A glutamate on a helix of the target sat between two loops of a nanobody, hydrogen bonded to one and pressed against the other. The target was the Tyr recombinase domain of y4rA, a putative integrase/recombinase from Sinorhizobium fredii. Every structure and binding effect described here was predicted, and nothing was measured.

Target sequence: SIPRAIGRDDVSRLLSSIDRDTPIGCRDYAMILALARLGLRSSEVVTLELDDIDWVAGRIRVRGKHGRNELPLPADVGEAIADYLWRARPRNASRRVFLRDKAPIRGFVGPSGLGSIVRRSLKRTGIDSPTKGTHQFRHGLASEMLRGGASLGEIGEVLGHRHVQTTAIYAKVDLDALRTLAL

Starting nanobody: QVQLVESGGGSVQAGGSLRLSCAASGRTSSIKSMAWFRQAPGKERENVAVIYSSSGRPYYAESVKGRFTISRDNAKNTVYLQMNSLKPEDTAVYYCAASSVLLLPFRPPESYDYWGQGTQVTVSS

Backbone model:
């Protein structure tokens, strides 16, 4: 069978390959980082709105199948989003955080746009990942949490966005490896 | 519970350089971003540079881009402002500031939790 989780080295290579000094790269980096670090679904990333980010509390609301869930916002994800908002996000009537790079400039219609971004980024870097979709990032996060000593219950809480109160739960991921390679 | 101490200010001729340092102590792990502000006589305090704690990404006011560089030495819990090609209009008291909250760049001074005492920079023609 083919493994369905992207490896941490491939995640780091992917993130490091993105030219964050371009508007498109700045956006794509933040979107992919959110997938990898928070285990968000593509739909949750593309539907994120400006008011869903509580910068003071360091928390983020995501809209899921079972209602809204509030998560802690890891510093690296928050910084990447702030960078996009400051450097690259065009002024726009849309309340969506992430906007398309082609006219009409607006939020993504659906999750397939992020899927296409990931696929192109993997192709550009030559990464032969288990799949080309975004679910591999969720599987990758689960694998790294397990490697770091997380229980199955804790992994389920993170991936289901339940009862996540602090960023400490994400500390069971090998963050040093991800941070070192992504820098 | 964070203390910030600036150093490195002084007088310099136009075209010269200075390097400011901001040493942080106390609960430094709570710091999410650091910034340099400056205040010229009769003017409001303005943000000149910001650096994020996790990524180390810098942000600059348009008036200083290309001349100033903000950087961080995580081992020393110290942030630097390298100021090159100084102009008389750069004359100001420079303040280091820190926030325990992740801020968008160039938020007003009221958004920052911790401040240093300031260090004078004087650029003569």
């Amino acid at each position: 069978s083919i493994p369905r989780a992207i490896g941490r080295d491939d995640v780091s290579r992917l993130l490091s390959s993105i030219d964050r000094d371009t508007p498109i790269g700045c956006r794509d980096y933040a979107m992919i980082l959110a997938l990898a670090r928070l285990g968000l679904r593509s739909s949750e990333v593309v539907t994120l709105e400006l008011d869903d980010i509580d910068w003071v509390a360091g928390r983020i609301r995501v809209r899921g199948k079972h209602g809204r869930n509030e998560l802690p916002l890891p510093a690296d994800v928050g910084e990447a989003i702030a960078d996009y908002l400051w450097r690259a996000r065009p002024r726009n009537a849309s309340r969506r955080v992430f906007l398309r790079d082609k006219a009409p400039i607006r939020g993504f219609v659906g999750p397939s746009g992020l899927g296409s971004i990931v696929r192109r980024s993997l192709k550009r870097t030559g990464i032969d990942s288990p799949t080309k979709g975004t679910h591999q990032f969720r599987h990758g996060l689960a694998s790294e949490m397990l490697r770091g000593g997380a229980s199955l219950g804790e992994i389920g809480e993170v991936l289901g966005h339940r009862h996540v109160q602090t960023t400490a739960i994400y500390a069971k991921v090998d963050l040093d490896a991800l941070r070192t390679l992504a820098l | 519970q964070v203390q910030l101490v600036e150093s490195g200010g002084g007088s310099v001729q136009a075209g010269g350089s200075l390097r400011l340092s901001c040493a942080a102590s106390g609960r430094t792990s709570s710091i999410k971003s650091m910034a340099w502000f400056r205040q010229a006589p009769g003017k409001e305090r303005e943000n000149v540079a910001v650096i994020y704690s996790s990524s180390g990404r810098p942000y600059y006011a348009e008036s200083v881009k290309g001349r100033f560089t903000i950087s961080r030495d995580n081992a020393k819990n110290t942030v630097y402002l390298q100021m090159n090609s100084l102009k008389p209009e750069d004359t100001a008291v420079y303040y280091c500031a820190a926030s325990s909250v992740l801020l968008l760049p160039f938020r007003p001074p009221e958004s920052y939790d911790y401040w240093g005492q300031g260090t004078q920079v004087t650029v003569s023609s």

Residues are numbered sequentially along each chain, without an antibody scheme. The glutamate was Glu79, and the target's helical surface ran on through Ala82, Asp83, Leu85, Trp86 and Arg87, flanked by loops bearing Arg20, Asp21, Trp55 and Val56. The nanobody's CDR2 made the polar contacts, while CDR3 supplied hydrophobic side chains. Each step mutated the template, meaning the best design so far.

The first step combined Y52K and L102V. The binder's Tyr52 had rested on the target's Glu79 and Ala82, and its Leu102 on Trp55, Gly78 and Glu79. The pair was predicted to diminish binding sharply. No reliable pose emerged, so new contacts could not be read. Losing a ring and shortening a leucine may have removed too much packing.

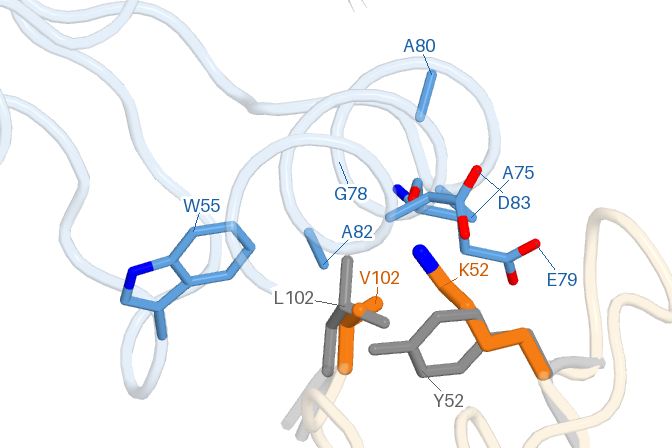
Y52K and L102V laid onto the earlier pose near Trp55, Glu79 and Ala82, with old side chains gray, new ones orange and target residues blue. These views use one predicted model apiece and draw its polar contacts as dashes; the text goes by what most predictions agree on, which may be fewer bonds.

Next came S55A and L104I. The binder's Ser55 had hydrogen bonded to the target's Glu79 through both side chain and backbone, while Leu104 lay against Ala82 and Leu85. This variant was far inferior by the score, and its placement was uncertain. Alanine has no hydroxyl to offer a carboxylate, a plausible cost, though the isoleucine could also have contributed.

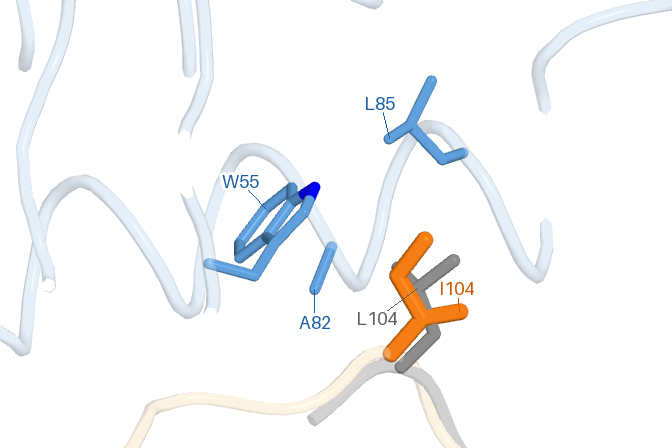
L104I beside the target's Trp55, Ala82 and Leu85.

Y52F and S54V followed, both in CDR2. Tyr52 had covered the target's Glu79 and Ala82, and Ser54 had touched Ala75 and made a backbone hydrogen bond to Glu79. The modelled interface improved, and both mutations entered the template. Phe52 kept the ring's contacts and added Asp83, while Val54 kept the backbone bond and also packed against Asp76 and Glu79. More nonpolar surface against the helix probably helped, though neither mutation could be credited alone.

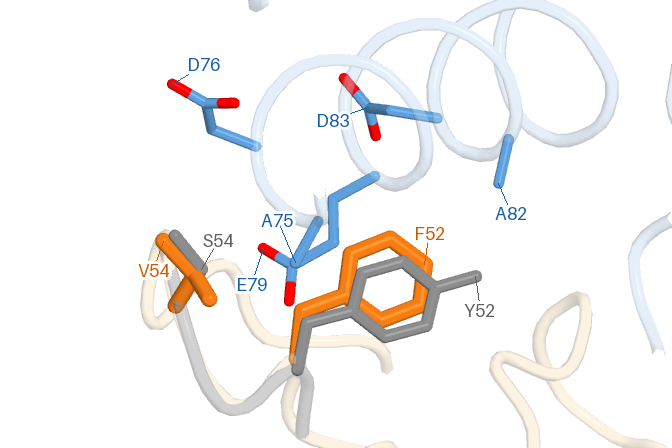
Y52F and S54V with the target's Ala75, Asp76, Glu79, Ala82 and Asp83.

The fourth step paired R57D with V101N. The binder's Arg57 had formed salt bridges with the target's Asp21 and Asp83 and a hydrogen bond to the backbone of Arg20, despite the positive charges of Arg20 and Arg87 nearby. Val101 had touched Trp55 and Val56. The mutations were predicted to destabilize the complex severely, and no dependable pose was found. An aspartate would likely repel Arg57's acidic partners, and asparagine is a poor match for a greasy patch.

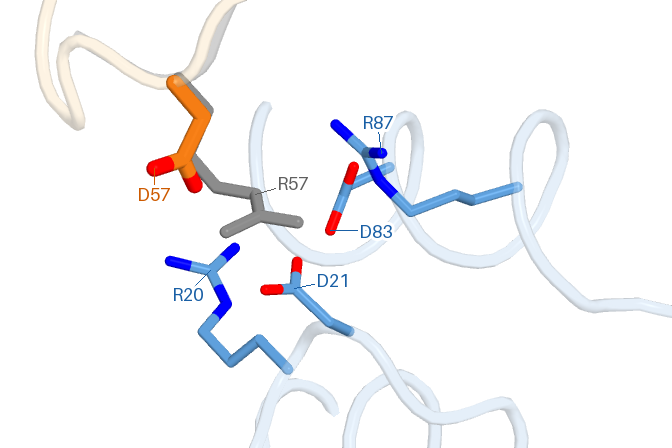
R57D laid onto the earlier pose among the target's Arg20, Asp21, Asp83 and Arg87.

Then came S53A and R107P. The binder's Ser53 had bonded through its backbone to the target's Glu79, whereas Arg107 in CDR3 had no lasting contact. The pair was expected to enhance affinity, and both were carried forward. Ala53 kept the backbone bond and Pro107 made no steady contact, so the contacts did not explain the gain. Proline may have stiffened the loop.

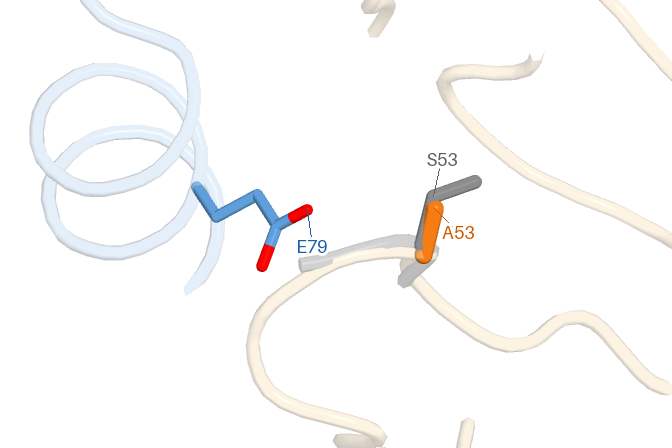
S53A next to the target's Glu79.

V54S restored the original serine, alongside F106M. The binder's Val54 had been packing against the target's Asp76 and Glu79, and Phe106 against Trp86. The modelled interface deteriorated. Ser54 held the backbone bond but traded the valine's packing for Ala75, Met106 still met Trp86, and Arg57 lost its bond to the Arg20 backbone. Either the smaller serine or the loss of ring-to-ring contact could have been responsible.

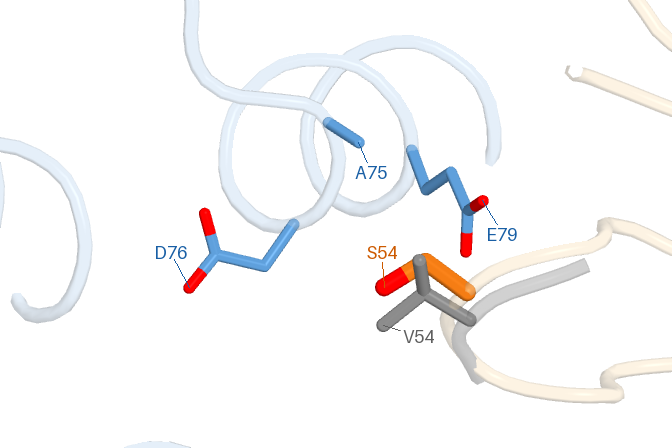
V54S with the target's Ala75, Asp76 and Glu79.

The seventh step removed one hydroxyl and added another, with Y59F and F106Y. The binder's Tyr59 had hydrogen bonded to the target's Asp83 and leaned on Trp86 and Arg87, while Phe106 also lay on Trp86. Affinity was expected to be greatly reduced. Phe59 retained only Trp86, Tyr106 made no stable contact, and Leu104 slid from Ala82 and Leu85 to Trp55. The two rings apparently had different jobs, with a hydroxyl suiting only the one beside the aspartate.

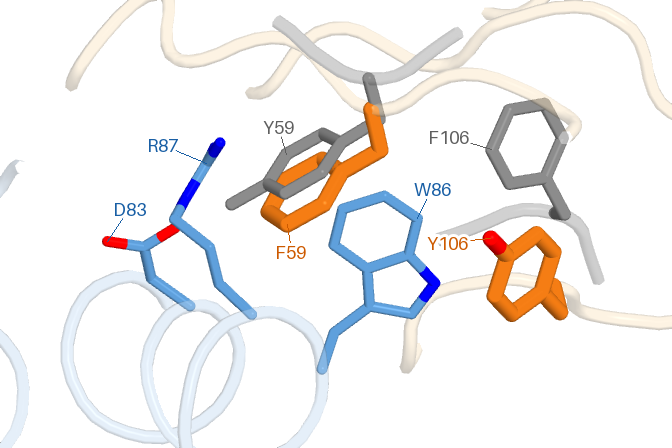
Y59F and F106Y around the target's Asp83, Trp86 and Arg87.

F52Y was then tried with L102I. The binder's Phe52 had sat over the target's Glu79 and Ala82, and Leu102 against Trp55, Gly78 and Glu79. The result was inferior by the score. Both replacements kept those partners and Ile102 also reached Ala75, but Arg57's bond to the Arg20 backbone disappeared. A small shift in fit may have been the cause, since the local contacts revealed little.

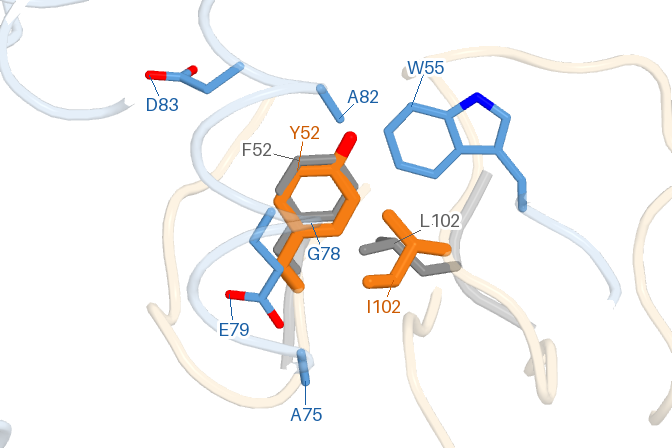
F52Y and L102I near the target's Trp55, Gly78, Glu79 and Ala82.

S55R was made alone, replacing the binder serine whose side chain and backbone both bonded to the target's Glu79. It was predicted to diminish binding drastically. The variant had no trustworthy pose. Although arginine complements glutamate in charge, this position probably needed a short hydrogen bond donor, which would also fit the earlier result with alanine.

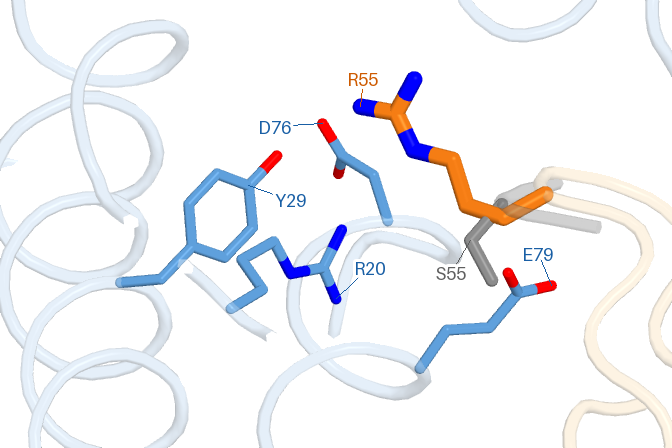
S55R among the target's Arg20, Tyr29, Asp76 and Glu79.

The tenth step brought V54G and L103P. The binder's Val54 had contacted the target's Asp76 and Glu79, while Leu103 had no regular partner. The modelled interface deteriorated markedly. Gly54 kept only its backbone bond, and Pro103 just grazed Trp55 and Ala82. Elsewhere in the binder, Ala53 lost its bond to Glu79, Leu102 moved from Gly78 and Glu79 to Leu73 and Ala75, and Val50 met Trp86. Glycine and proline both alter backbone preferences, so either could have unseated the loops.

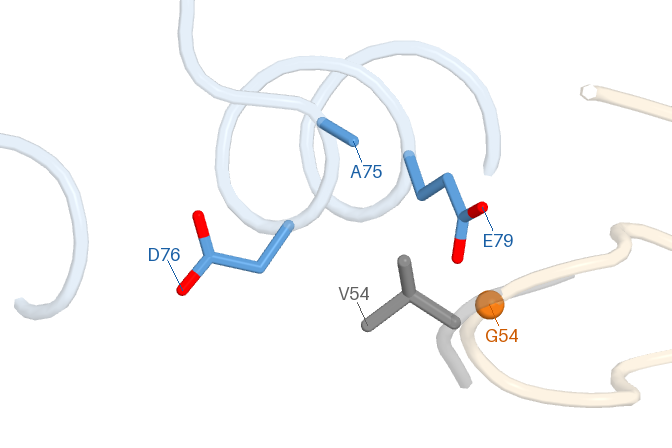
V54G beside the target's Ala75, Asp76 and Glu79.

F52L and L104G changed the two binder residues that shared the target's Ala82, with Phe52 also touching Glu79 and Leu104 touching Leu85. Together they were predicted to destabilize the complex heavily. The nanobody could not be placed with confidence. A small alanine leaves room for a partner to fill, and shrinking both side chains likely left a hollow above it.

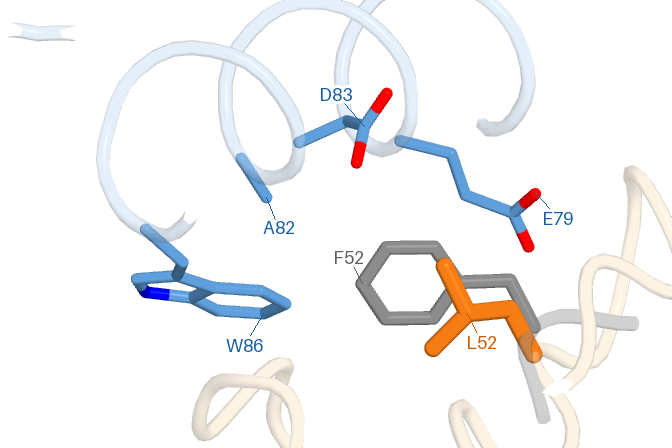
F52L with the target's Glu79, Ala82, Asp83 and Trp86.

L104I returned, this time by itself, at the binder leucine lying on the target's Ala82 and Leu85. It was expected to reduce affinity. Ile104 touched the same residues, suggesting that shape mattered: isoleucine branches closer to the backbone and may have fitted less snugly. The drop was milder than in the second step, hinting that S55A had carried its own cost, although the template had changed since.

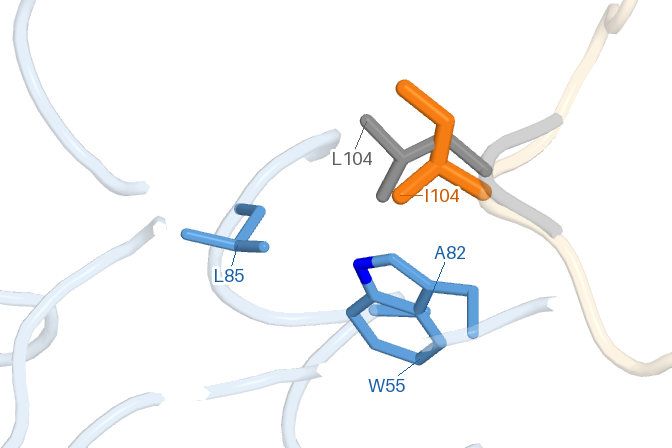
L104I against the target's Trp55, Ala82 and Leu85.

S33V and V54N came next. The binder's Ser33, in CDR1, had no persistent contact, while Val54 lay on the target's Asp76 and Glu79. By the score, the variant was greatly inferior. Val33 gained no partner, Asn54 exchanged Asp76 for Ala75, and Ala53 lost its backbone bond to Glu79. Like serine and glycine, asparagine may have seated CDR2 less well than valine, though each came with a second mutation.

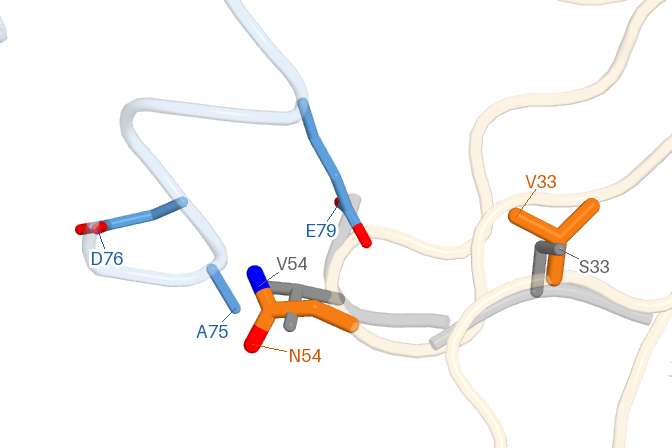
S33V and V54N, with the target's Ala75, Asp76 and Glu79.

F52Y was then paired with R57K. The binder's Phe52 had packed on the target's Glu79 and Ala82, and Arg57 had engaged Asp21, Asp83 and Arg20. A steep loss of binding was predicted. Tyr52 kept the ring's contacts, but Lys57 merely rested against Asp83 and remained near the positive Arg87, without the salt bridges or the bond to Arg20. Charge alone seemed insufficient, perhaps because arginine's broad guanidinium group can serve several partners at once.

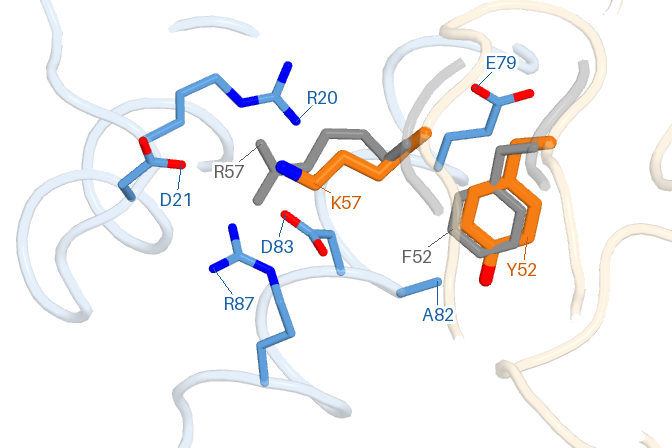
F52Y and R57K near the target's Arg20, Asp21, Glu79, Asp83 and Arg87.

S99I changed a CDR3 serine that had no steady contact with the target. It was predicted to boost binding and joined the template. Ile99 made no steady contact either, leaving the gain unexplained by direct interactions. It may have supported the loop from within the nanobody.

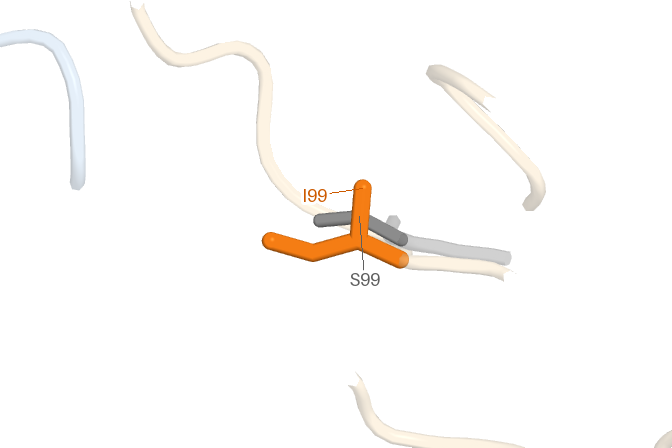
S99I, with no target residue close enough to be drawn.

That design was the best overall, carrying Y52F, S53A, S54V, S99I and R107P. It was far superior to the start by the score, and its interface was predicted with confidence. In its model, the binder's Val54 also reached the target's Leu181, Leu104 touched Trp55 as well as Ala82 and Leu85, and Pro58 made a backbone hydrogen bond with Arg87.

Final nanobody: QVQLVESGGGSVQAGGSLRLSCAASGRTSSIKSMAWFRQAPGKERENVAVIFAVSGRPYYAESVKGRFTISRDNAKNTVYLQMNSLKPEDTAVYYCAAISVLLLPFPPPESYDYWGQGTQVTVSS

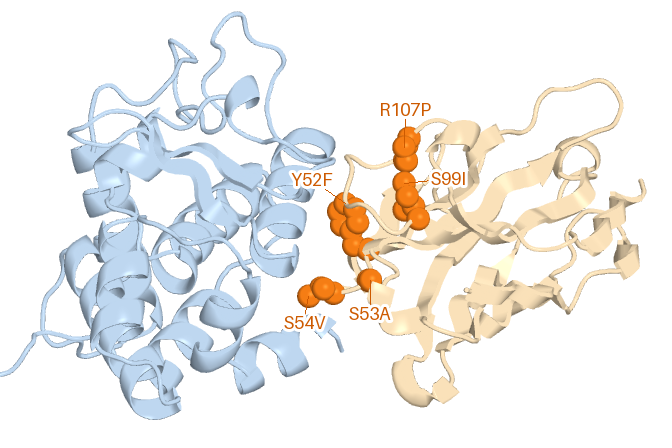
The whole final complex, with the target pale blue, the binder pale orange and side chains that differ from the start as orange spheres.

For this target, the predictions favored a binder that cradled Glu79 with backbone hydrogen bonds from positions 53 to 55 and a small serine at 55. They favored Arg57 bridging the target's Asp21 and Asp83, with the hydroxyl of Tyr59 also reaching Asp83. Around these polar anchors they favored nonpolar packing: Phe52 and Leu104 over the target's Ala82, Val54 by Asp76, Val101 and Leu102 near Val56 and Trp55, and Pro105 and Phe106 on Trp86. Isoleucine at 99, and Ala53 together with Pro107, were preferred without adding contacts of their own.

The clearest things to avoid, each tested alone, were a bulky arginine at 55 and isoleucine at 104. Paired mutations also argued against replacing Arg57, even with lysine, removing the ring at 52, putting glycine or polar residues at 54, and moving the hydroxyl from 59 to 106. In these models, matching charge or greasiness was often not enough unless the side chain's shape also suited the site.